Fitting a nanobody to a helical face of a DUF2935 protein

The site on this DUF2935 domain-containing protein from Bacillota poses a mixed chemical problem. Leucines, an isoleucine and a phenylalanine lie among glutamates on a mostly helical surface, so a binder has to cover hydrocarbon while accommodating carboxylates that are costly to strip of water. All structures and binding changes here come from a computational model assessing predicted interfaces, and none is measured.

Target: MLKEDYLRILSFITQEEIYSINPIYHHLLWLPDAAGHAGAISDSLDKIEKTLKEISNGFVETFDSMHIRATELYGYMRTGVMEFPALNRLNMDVEKEMTLFKGFLKELEELIKNKEVLGTLTPLFIDHMYREECYYLTKLSQVSGVTQPKCDPTKERNE

Starting nanobody: QVQLVESGGGLAKPGGSLRLSCVATGTIFKLLGAGWYRQAPGKDRELVAEISLSGSTDYADSVKGRFTISRDDAKNAVYLQMSDLKSEDTAVYYCNIGAIVRRGGTLRYGDYWGQGTRVTVSS

Co-folded model of the target and the binder:
């Protein structure tokens, strides 16, 4: 059974709820994943790549901070409040930071292809991360007021 | 903090040439990749040309052989030499630069866009 088949089944069971899913669930799922990707980049860079490691670690800190914000808002939401200005702010902050991270991934992919960075990173690994972050933003745009991203997470990798 | 100043657009005849310039100013530690995009009326913004830190270039099929992207890192500048202009090149051209910037005592990645410069090619 494909991932898409699972999502379709959920839609039949909770049809109206899946179209109105609160963005907080996307943040709780995908912010740890984004932090993990940024951390893996830092760990895979050679020790002499201090500038790129510093940038990557900055993304880790920001995504971890946003995940804490999401966790706190989720706790507050469990008391029955479904909409807050703070959630709207988190959505916009995630959109902004994730857009920056996607740009960084594209820059890093080019550096790797041109053999301008030392470490164990591959273009395939970076493209995988890019597609997942694009998917996150796409899902976020469907359930919040953030702009739909200009990427297609299902696009073929024929470059 | 970081500003991109685009120049060099204007009116050209078919077969003519223009040279676009994009100069980045501000708290830039290092330029990374850069590119030129364009948006014609009623169309989505599309990539025209891009150049990596090492000088490796890539072009849209519609401009290959006619446009040349270049960079001058000492001036924090990116250029687009446009030759053999065609009416289909009419658009607003935007500079895009990825850069490492100093923010709050740390180095961060930033992605910056110019405000656009209009190129009109009329027969």
């Amino acid at each position: 059974m494909l991932k898409e088949d699972y999502l379709r089944i959920l839609s039949f069971i909770t049809q109206e709820e899946i179209y109105s899913i609160n963005p907080i669930y996307h943040h709780l799922l995908w912010l740890p994943d984004a932090a993990g990707h940024a951390g893996a980049i830092s760990d895979s860079l050679d020790k002499i790549e201090k500038t790129l490691k510093e940038i990557s670690n900055g993304f880790v800190e920001t995504f971890d901070s946003m995940h804490i914000r999401a966790t706190e808002l989720y706790g507050y939401m469990r008391t029955g409040v479904m909409e807050f200005p703070a959630l709207n702010r988190l959505n916009m902050d995630v959109e902004k930071e994730m857009t920056l991270f996607k740009g960084f991934l594209k820059e890093l992919e080019e550096l790797i292809k041109n053999k301008e960075v030392l470490g164990t990173l591959t273009p395939l690994f970076i493209d995988h991360m890019y597609r997942e972050e694009c998917y996150y933003l796409t899902k976020l745009s469907q359930v919040s007021g953030v702009t739909q991203p200009k990427c297609d997470p299902t696009k073929e990798r024929n470059e | 903090q970081v500003q991109l100043v685009e120049s060099g657009g204007g009116l050209a005849k078919p077969g003519g040439s223009l040279r676009l310039s994009c100069v980045a100013t501000g708290t830039i530690f290092k330029l990374l990749g850069a590119g030129w995009y364009r948006q014609a009326p009623g169309k989505d913004r599309e990539l025209v040309a891009e150049i990596s830190l090492s000088g490796s270039t890539d072009y849209a099929d519609s401009v290959k052989g006619r446009f040349t992207i270049s960079r001058d890192d000492a001036k924090n500048a990116v250029y687009l030499q446009m030759s053999d202009l065609k009416s289909e090149d009419t658009a607003v051209y935007y500079c895009n630069i990825g850069a490492i910037v100093r923010r709050g005592g740390t180095l961060r990645y930033g992605d910056y866009w110019g405000q656009g410069t209009r190129v009109t090619v009329s027969s």

Residues are numbered sequentially along each chain, without an antibody numbering scheme. At the start, the binder's CDR3 lays Y109 against target F59, L100, G103, F104 and E107, and I100 against target T51 and I55. Binder L107 meets target T51 and E54, and binder R108 pairs with target E97. In CDR1, binder L32 and G33 engage target E107, while S54 in CDR2 hydrogen-bonds to target E116. Each candidate is made from the parent sequence, meaning the best design so far.

1. G98->D and L107->P on the binder: predicted binding is down against the parent sequence. Both sit in CDR3. Proline keeps contact with target T51 and E54 and adds I55, but the backbone hydrogen bond to E54 goes, as does binder R108's salt bridge. Aspartate puts a negative charge beside target E107, which glycine only grazed. Repulsion and the lost bonds may both contribute.

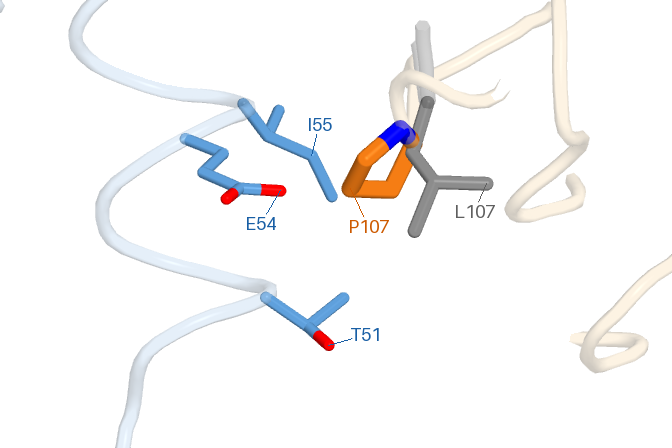
Binder L107->P beside target T51, E54 and I55, with the old side chain gray, the new one orange and target residues blue. Dashes in these pictures mark polar contacts in a single prediction; some don't hold up in repeat predictions, and the text doesn't count them.

2. S52->N with S56->V is predicted to weaken binding. In CDR2, asparagine brushes target E110 as well as the N114 that serine grazed, and valine just reaches N114 from a position with no previous steady contact. Binder L32 meanwhile loses its packing against target E107, which these glancing contacts probably cannot repay.

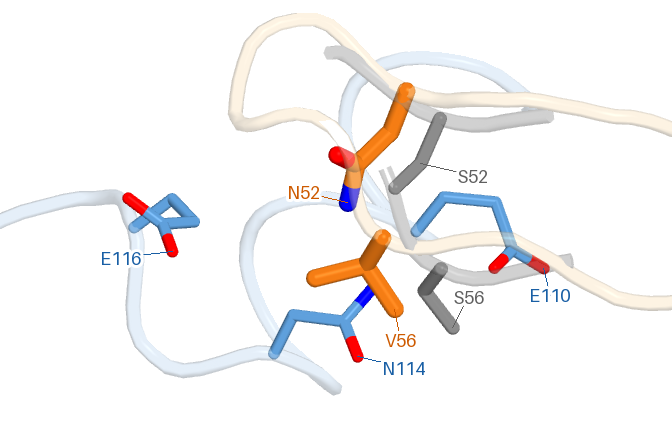
Binder S52->N and S56->V near target E110, N114 and E116.

3. L107->V with Y109->L is evaluated for binding, and the computed call is strongly unfavorable. The model finds no reliable placement for the binder, so I can only reason from the parent. Valine shortens the side chain lying against target T51 and E54, and leucine gives up the flat ring that covers the patch around target F104.

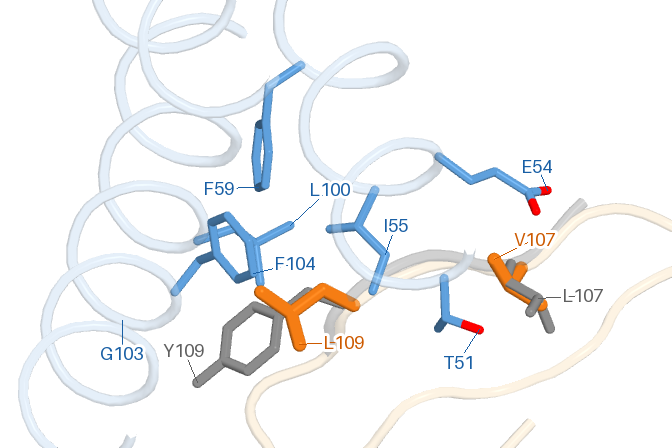
Binder Y109->L and L107->V laid onto the parent's pose, with target T51, E54, I55, F59 and F104.

4. Following R108->Y and Y109->L, the complex is predicted to be far less stable, with no convincing bound arrangement. The swaps remove both the charge that pairs with target E97 and the ring against target L100 and F104. An aromatic one position earlier apparently cannot substitute, perhaps because neighboring side chains in an extended loop point different ways.

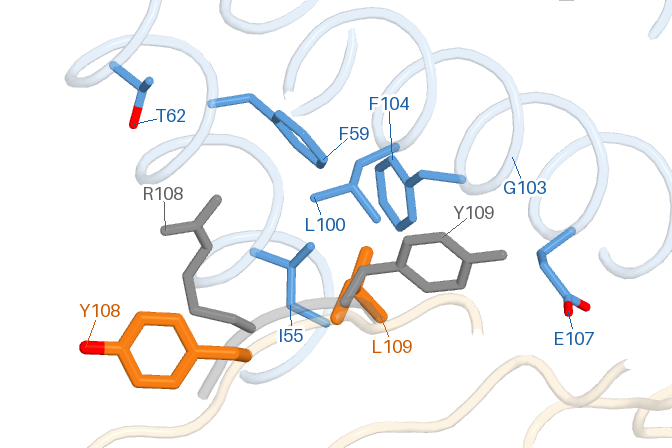
Binder Y109->L and R108->Y on the parent's pose, with target F59, T62, L100 and F104.

5. L32->M, L53->F and L107->R on the binder: modelled binding is sharply down. In the parent, these leucines respectively rest on target E107, graze target L111 and lie against target T51 and E54. Each replacement is longer or bulkier and might crowd its site, but the docking is too uncertain to single one out.

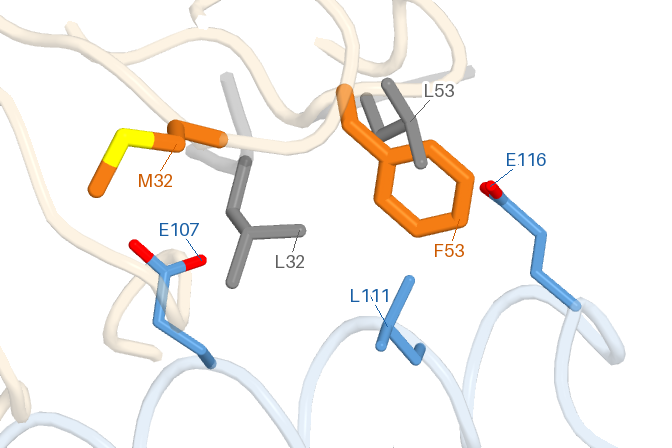
Binder L53->F and L32->M overlaid on the parent's pose near target E107, L111 and E116.

6. G33->P with L53->T is expected to weaken binding greatly, and no dependable pose emerges. Binder G33 hydrogen-bonds to target E107 through its backbone. Proline has no amide hydrogen and restricts the loop, which makes it my main suspect, though threonine may also disturb the light contact with target L111.

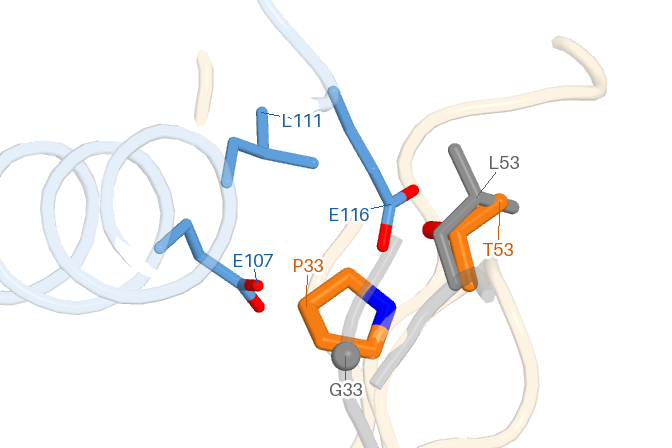
Binder G33->P and L53->T on the parent's pose, beside target E107, L111 and E116.

7. For G33->L with Y109->F, the predicted effect on binding is strongly unfavorable. Phenylalanine retains the ring that meets target F104 and drops only the hydroxyl, whereas leucine adds bulk where the binder's backbone approaches target E107. Crowding there is plausible, but with the pose unresolved I cannot dismiss the hydroxyl.

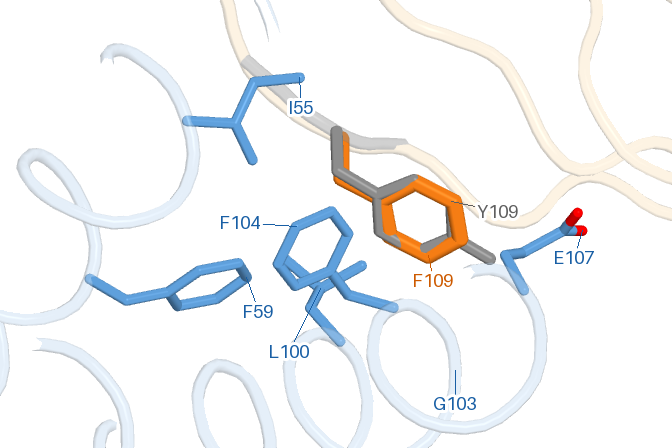
Binder Y109->F among target F59, L100, G103, F104 and E107.

8. Following L32->I, I100->L and T106->V, the modelled complex is much less stable. The first two swaps change only the branching of side chains that meet target E107 and target T51 and I55, respectively. The third removes a hydroxyl near target E54. Exact shape may matter, but there is no trustworthy geometry to explain so large a loss.

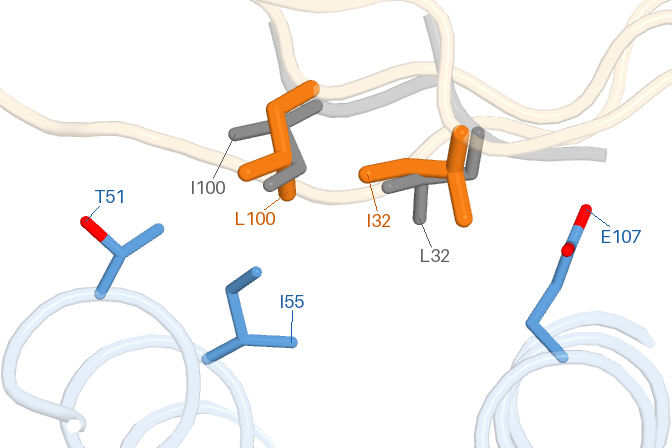
Binder L32->I and I100->L laid onto the parent's pose, with target T51, I55 and E107.

9. S54->T, I100->E and R108->L on the binder: computed binding is far down, and the binder has no settled position. Glutamate would bring charge to the contact with target T51 and I55, probably at a desolvation cost. Leucine cannot form the salt bridge to target E97, and threonine adds a methyl beside the hydrogen bond to target E116.

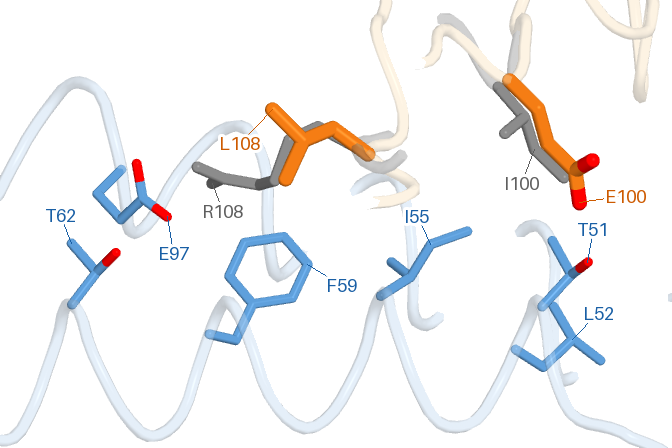
Binder R108->L and I100->E on the parent's pose, with target T51, I55, T62 and E97.

10. S54->E, L107->E and Y109->S together weaken predicted binding severely. The model cannot place this candidate with confidence. On the parent's geometry, the new carboxylates would approach target E116 and E54, inviting repulsion, while serine would leave the hydrophobic patch around target F104 largely uncovered.

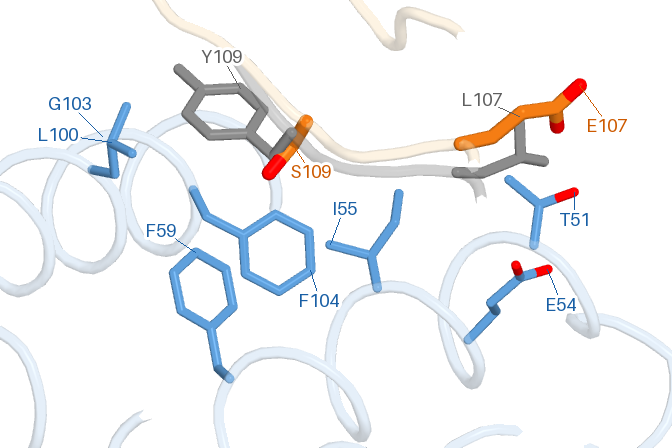
Binder Y109->S and L107->E overlaid on the parent's pose, with target T51, E54, L100 and F104.

11. S56->R with L107->H is evaluated, and the computed call on binding is favorable. Where serine had no steady contact, arginine reaches target E110 and forms a salt bridge. Binder S52 now rests against that glutamate and hydrogen-bonds to it too. Histidine preserves the contact with target T51 and the backbone bond to target E54, while trading leucine's packing against E54 for another hydrogen bond. Both swaps give carboxylates polar partners, so either could explain the gain, and both enter the parent sequence.

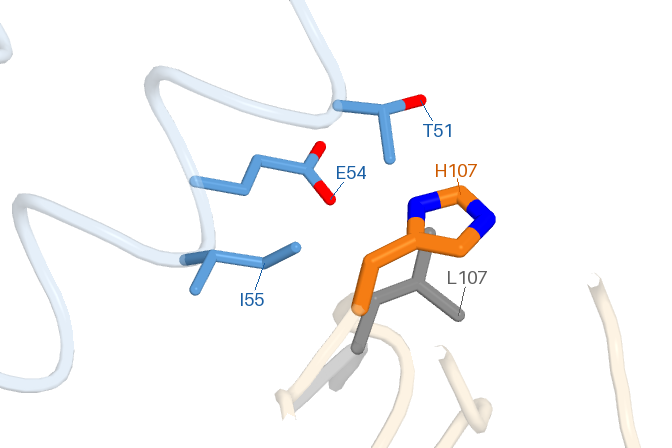
Binder L107->H beside target T51, E54 and I55.

12. Following R56->Y, G98->A and R108->S, the complex is expected to be less stable. Alanine gains packing against target E107, but tyrosine forfeits the salt bridge to target E110 and finds no steady partner. Binder R108 only skims target I55, T62 and E97 in this parent, and serine still grazes I55, so losing binder R56 seems the likelier cause.

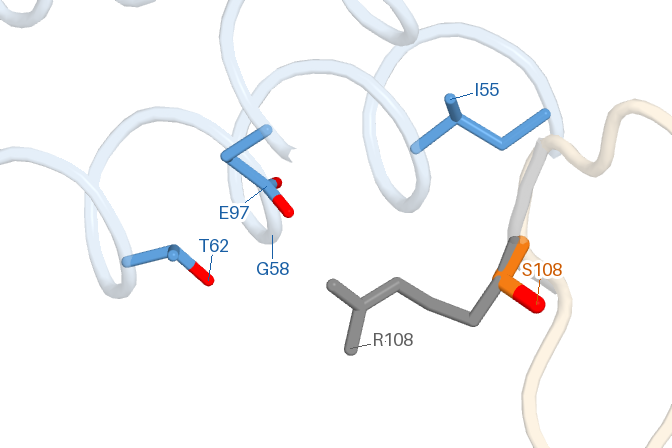
Binder R108->S near target I55, G58, T62 and E97.

13. R108->T and Y109->K on the binder: predicted binding is steeply down, without a credible pose. Threonine replaces a lightly engaged arginine, whereas lysine replaces the ring against target L100, G103, F104 and E107. Even beside a glutamate, a flexible cation is probably a poor cover for that mostly nonpolar surface.

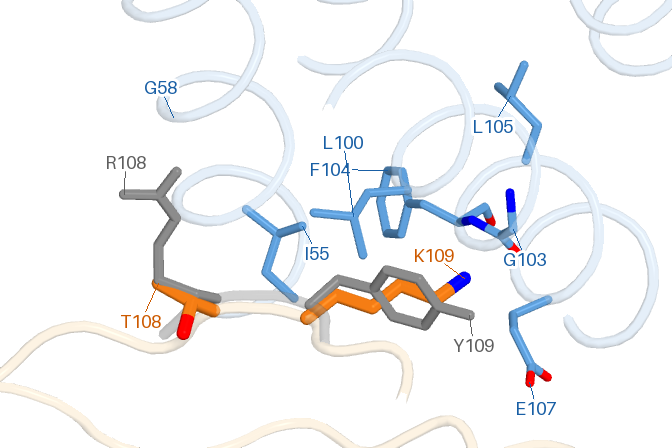
Binder Y109->K and R108->T on the parent's pose, with target I55, L100, G103, F104 and E107.

14. F29->I, S52->T and Y109->H are predicted to weaken binding greatly, and the arrangement becomes uncertain. Binder F29 only grazes target T51 in the parent, so I suspect the other swaps more. Threonine could crowd serine's close fit with target E110, and histidine offers target L100 and F104 a smaller, more polar ring.

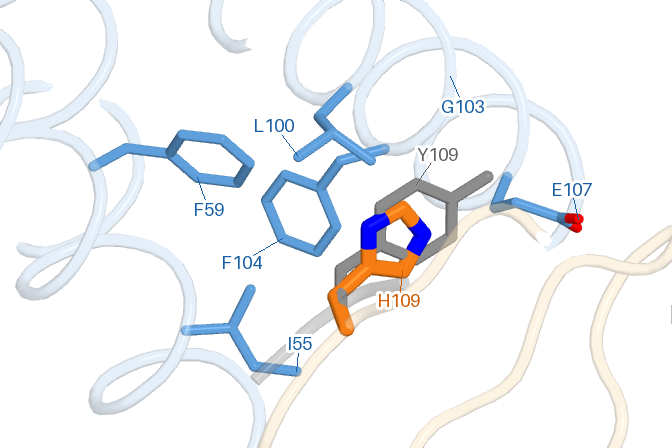
Binder Y109->H among target F59, L100, G103, F104 and E107.

15. For L53->A, G98->R and G105->S, the modelled effect on binding is favorable. Where glycine scarcely reached target E107, arginine lies along it and forms a salt bridge. Alanine remains marginal near target L111, and serine newly brushes target E54. Elsewhere, binder F29 settles against target T51 and binder Y109 hydrogen-bonds to the backbone of target G103. The new charge pair is an appealing explanation, though it is not tested alone. All three swaps join the parent sequence.

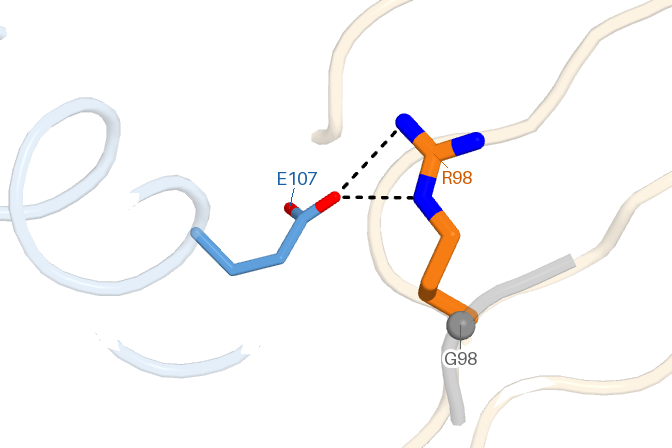
Binder G98->R beside target E107.

16. Following G33->N and G110->Y, the computed complex is far less stable and has no well-defined pose. In the parent, binder G33 bonds to target E107 through its backbone and binder G110 grazes target L100. Side chains at these positions may clash, or disfavor backbone angles that glycine adopts easily.

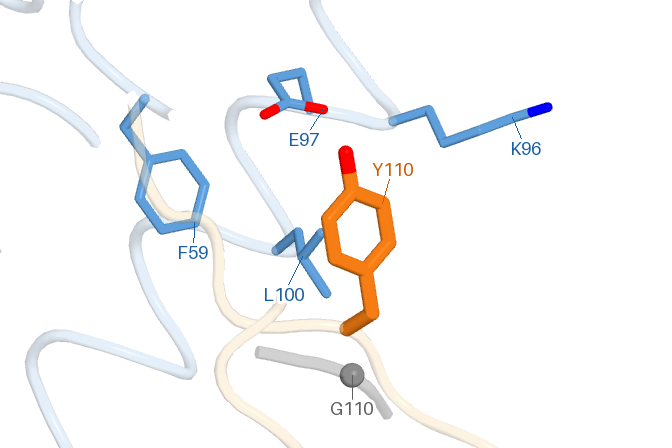
Binder G110->Y laid onto the parent's pose, with target F59, K96, E97 and L100.

17. L32->D and T106->N on the binder: expected binding is far down. Aspartate still lies against target E107, but now brings a like charge, while asparagine grazes target E54 as threonine did. Binder R98 and S52 lose packing against target E107 and E110, respectively, and binder S54 loses its hydrogen bond to target N114. Binder A53 gains a backbone bond to target E107 and binder Y109 reaches target I55 and F59, apparently too little to offset the repulsion and losses.

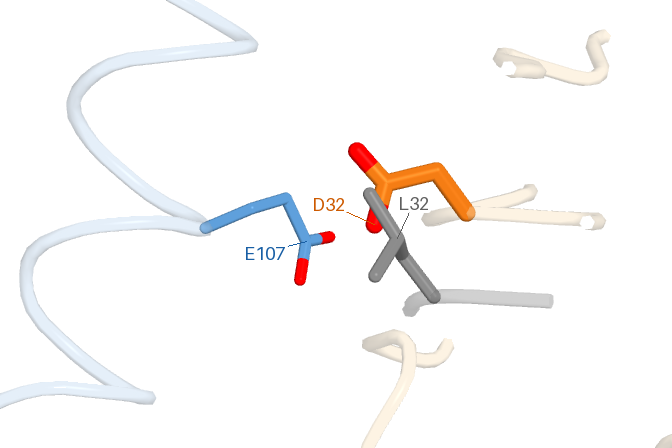
Binder L32->D beside target E107.

The best design is candidate 15, which carries L53->A, S56->R, G98->R, G105->S and L107->H. It is predicted to bind far better than the start, with a confidently modelled interface.

Final nanobody: QVQLVESGGGLAKPGGSLRLSCVATGTIFKLLGAGWYRQAPGKDRELVAEISASGRTDYADSVKGRFTISRDDAKNAVYLQMSDLKSEDTAVYYCNIRAIVRRGSTHRYGDYWGQGTRVTVSS

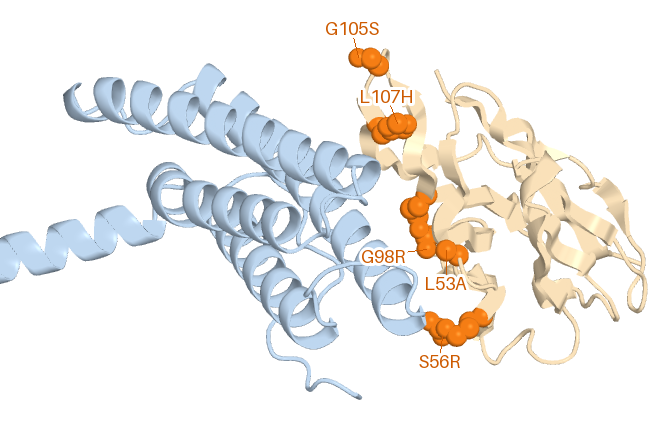
The whole final complex, with the target pale blue, the binder pale orange and side chains that differ from the start as orange spheres.

The predictions favor covering this target's hydrophobic surface while giving its glutamates partners. Binder Y109 supplies a broad aromatic ring for target L100, G103 and F104, binder I100 a branched hydrocarbon for target T51 and I55, and binder F29 another ring against T51. Target E107 takes nonpolar contact from binder L32, a backbone bond from G33 and positive charge from R98. Target E110 takes binder R56 and the small hydroxyl side chains of S52 and S54. Binder H107 hydrogen-bonds to target E54, and binder K30 pairs with target E116.

The predictions disfavor new acidic residues at this interface, any tested side chain at binder position 33, and every tested replacement of binder Y109. Added positive charge is no guarantee, since it appears in improved candidates only where it pairs with a glutamate without replacing a well-packed side chain. Because the swaps always come in combinations, these preferences remain inferences about individual positions.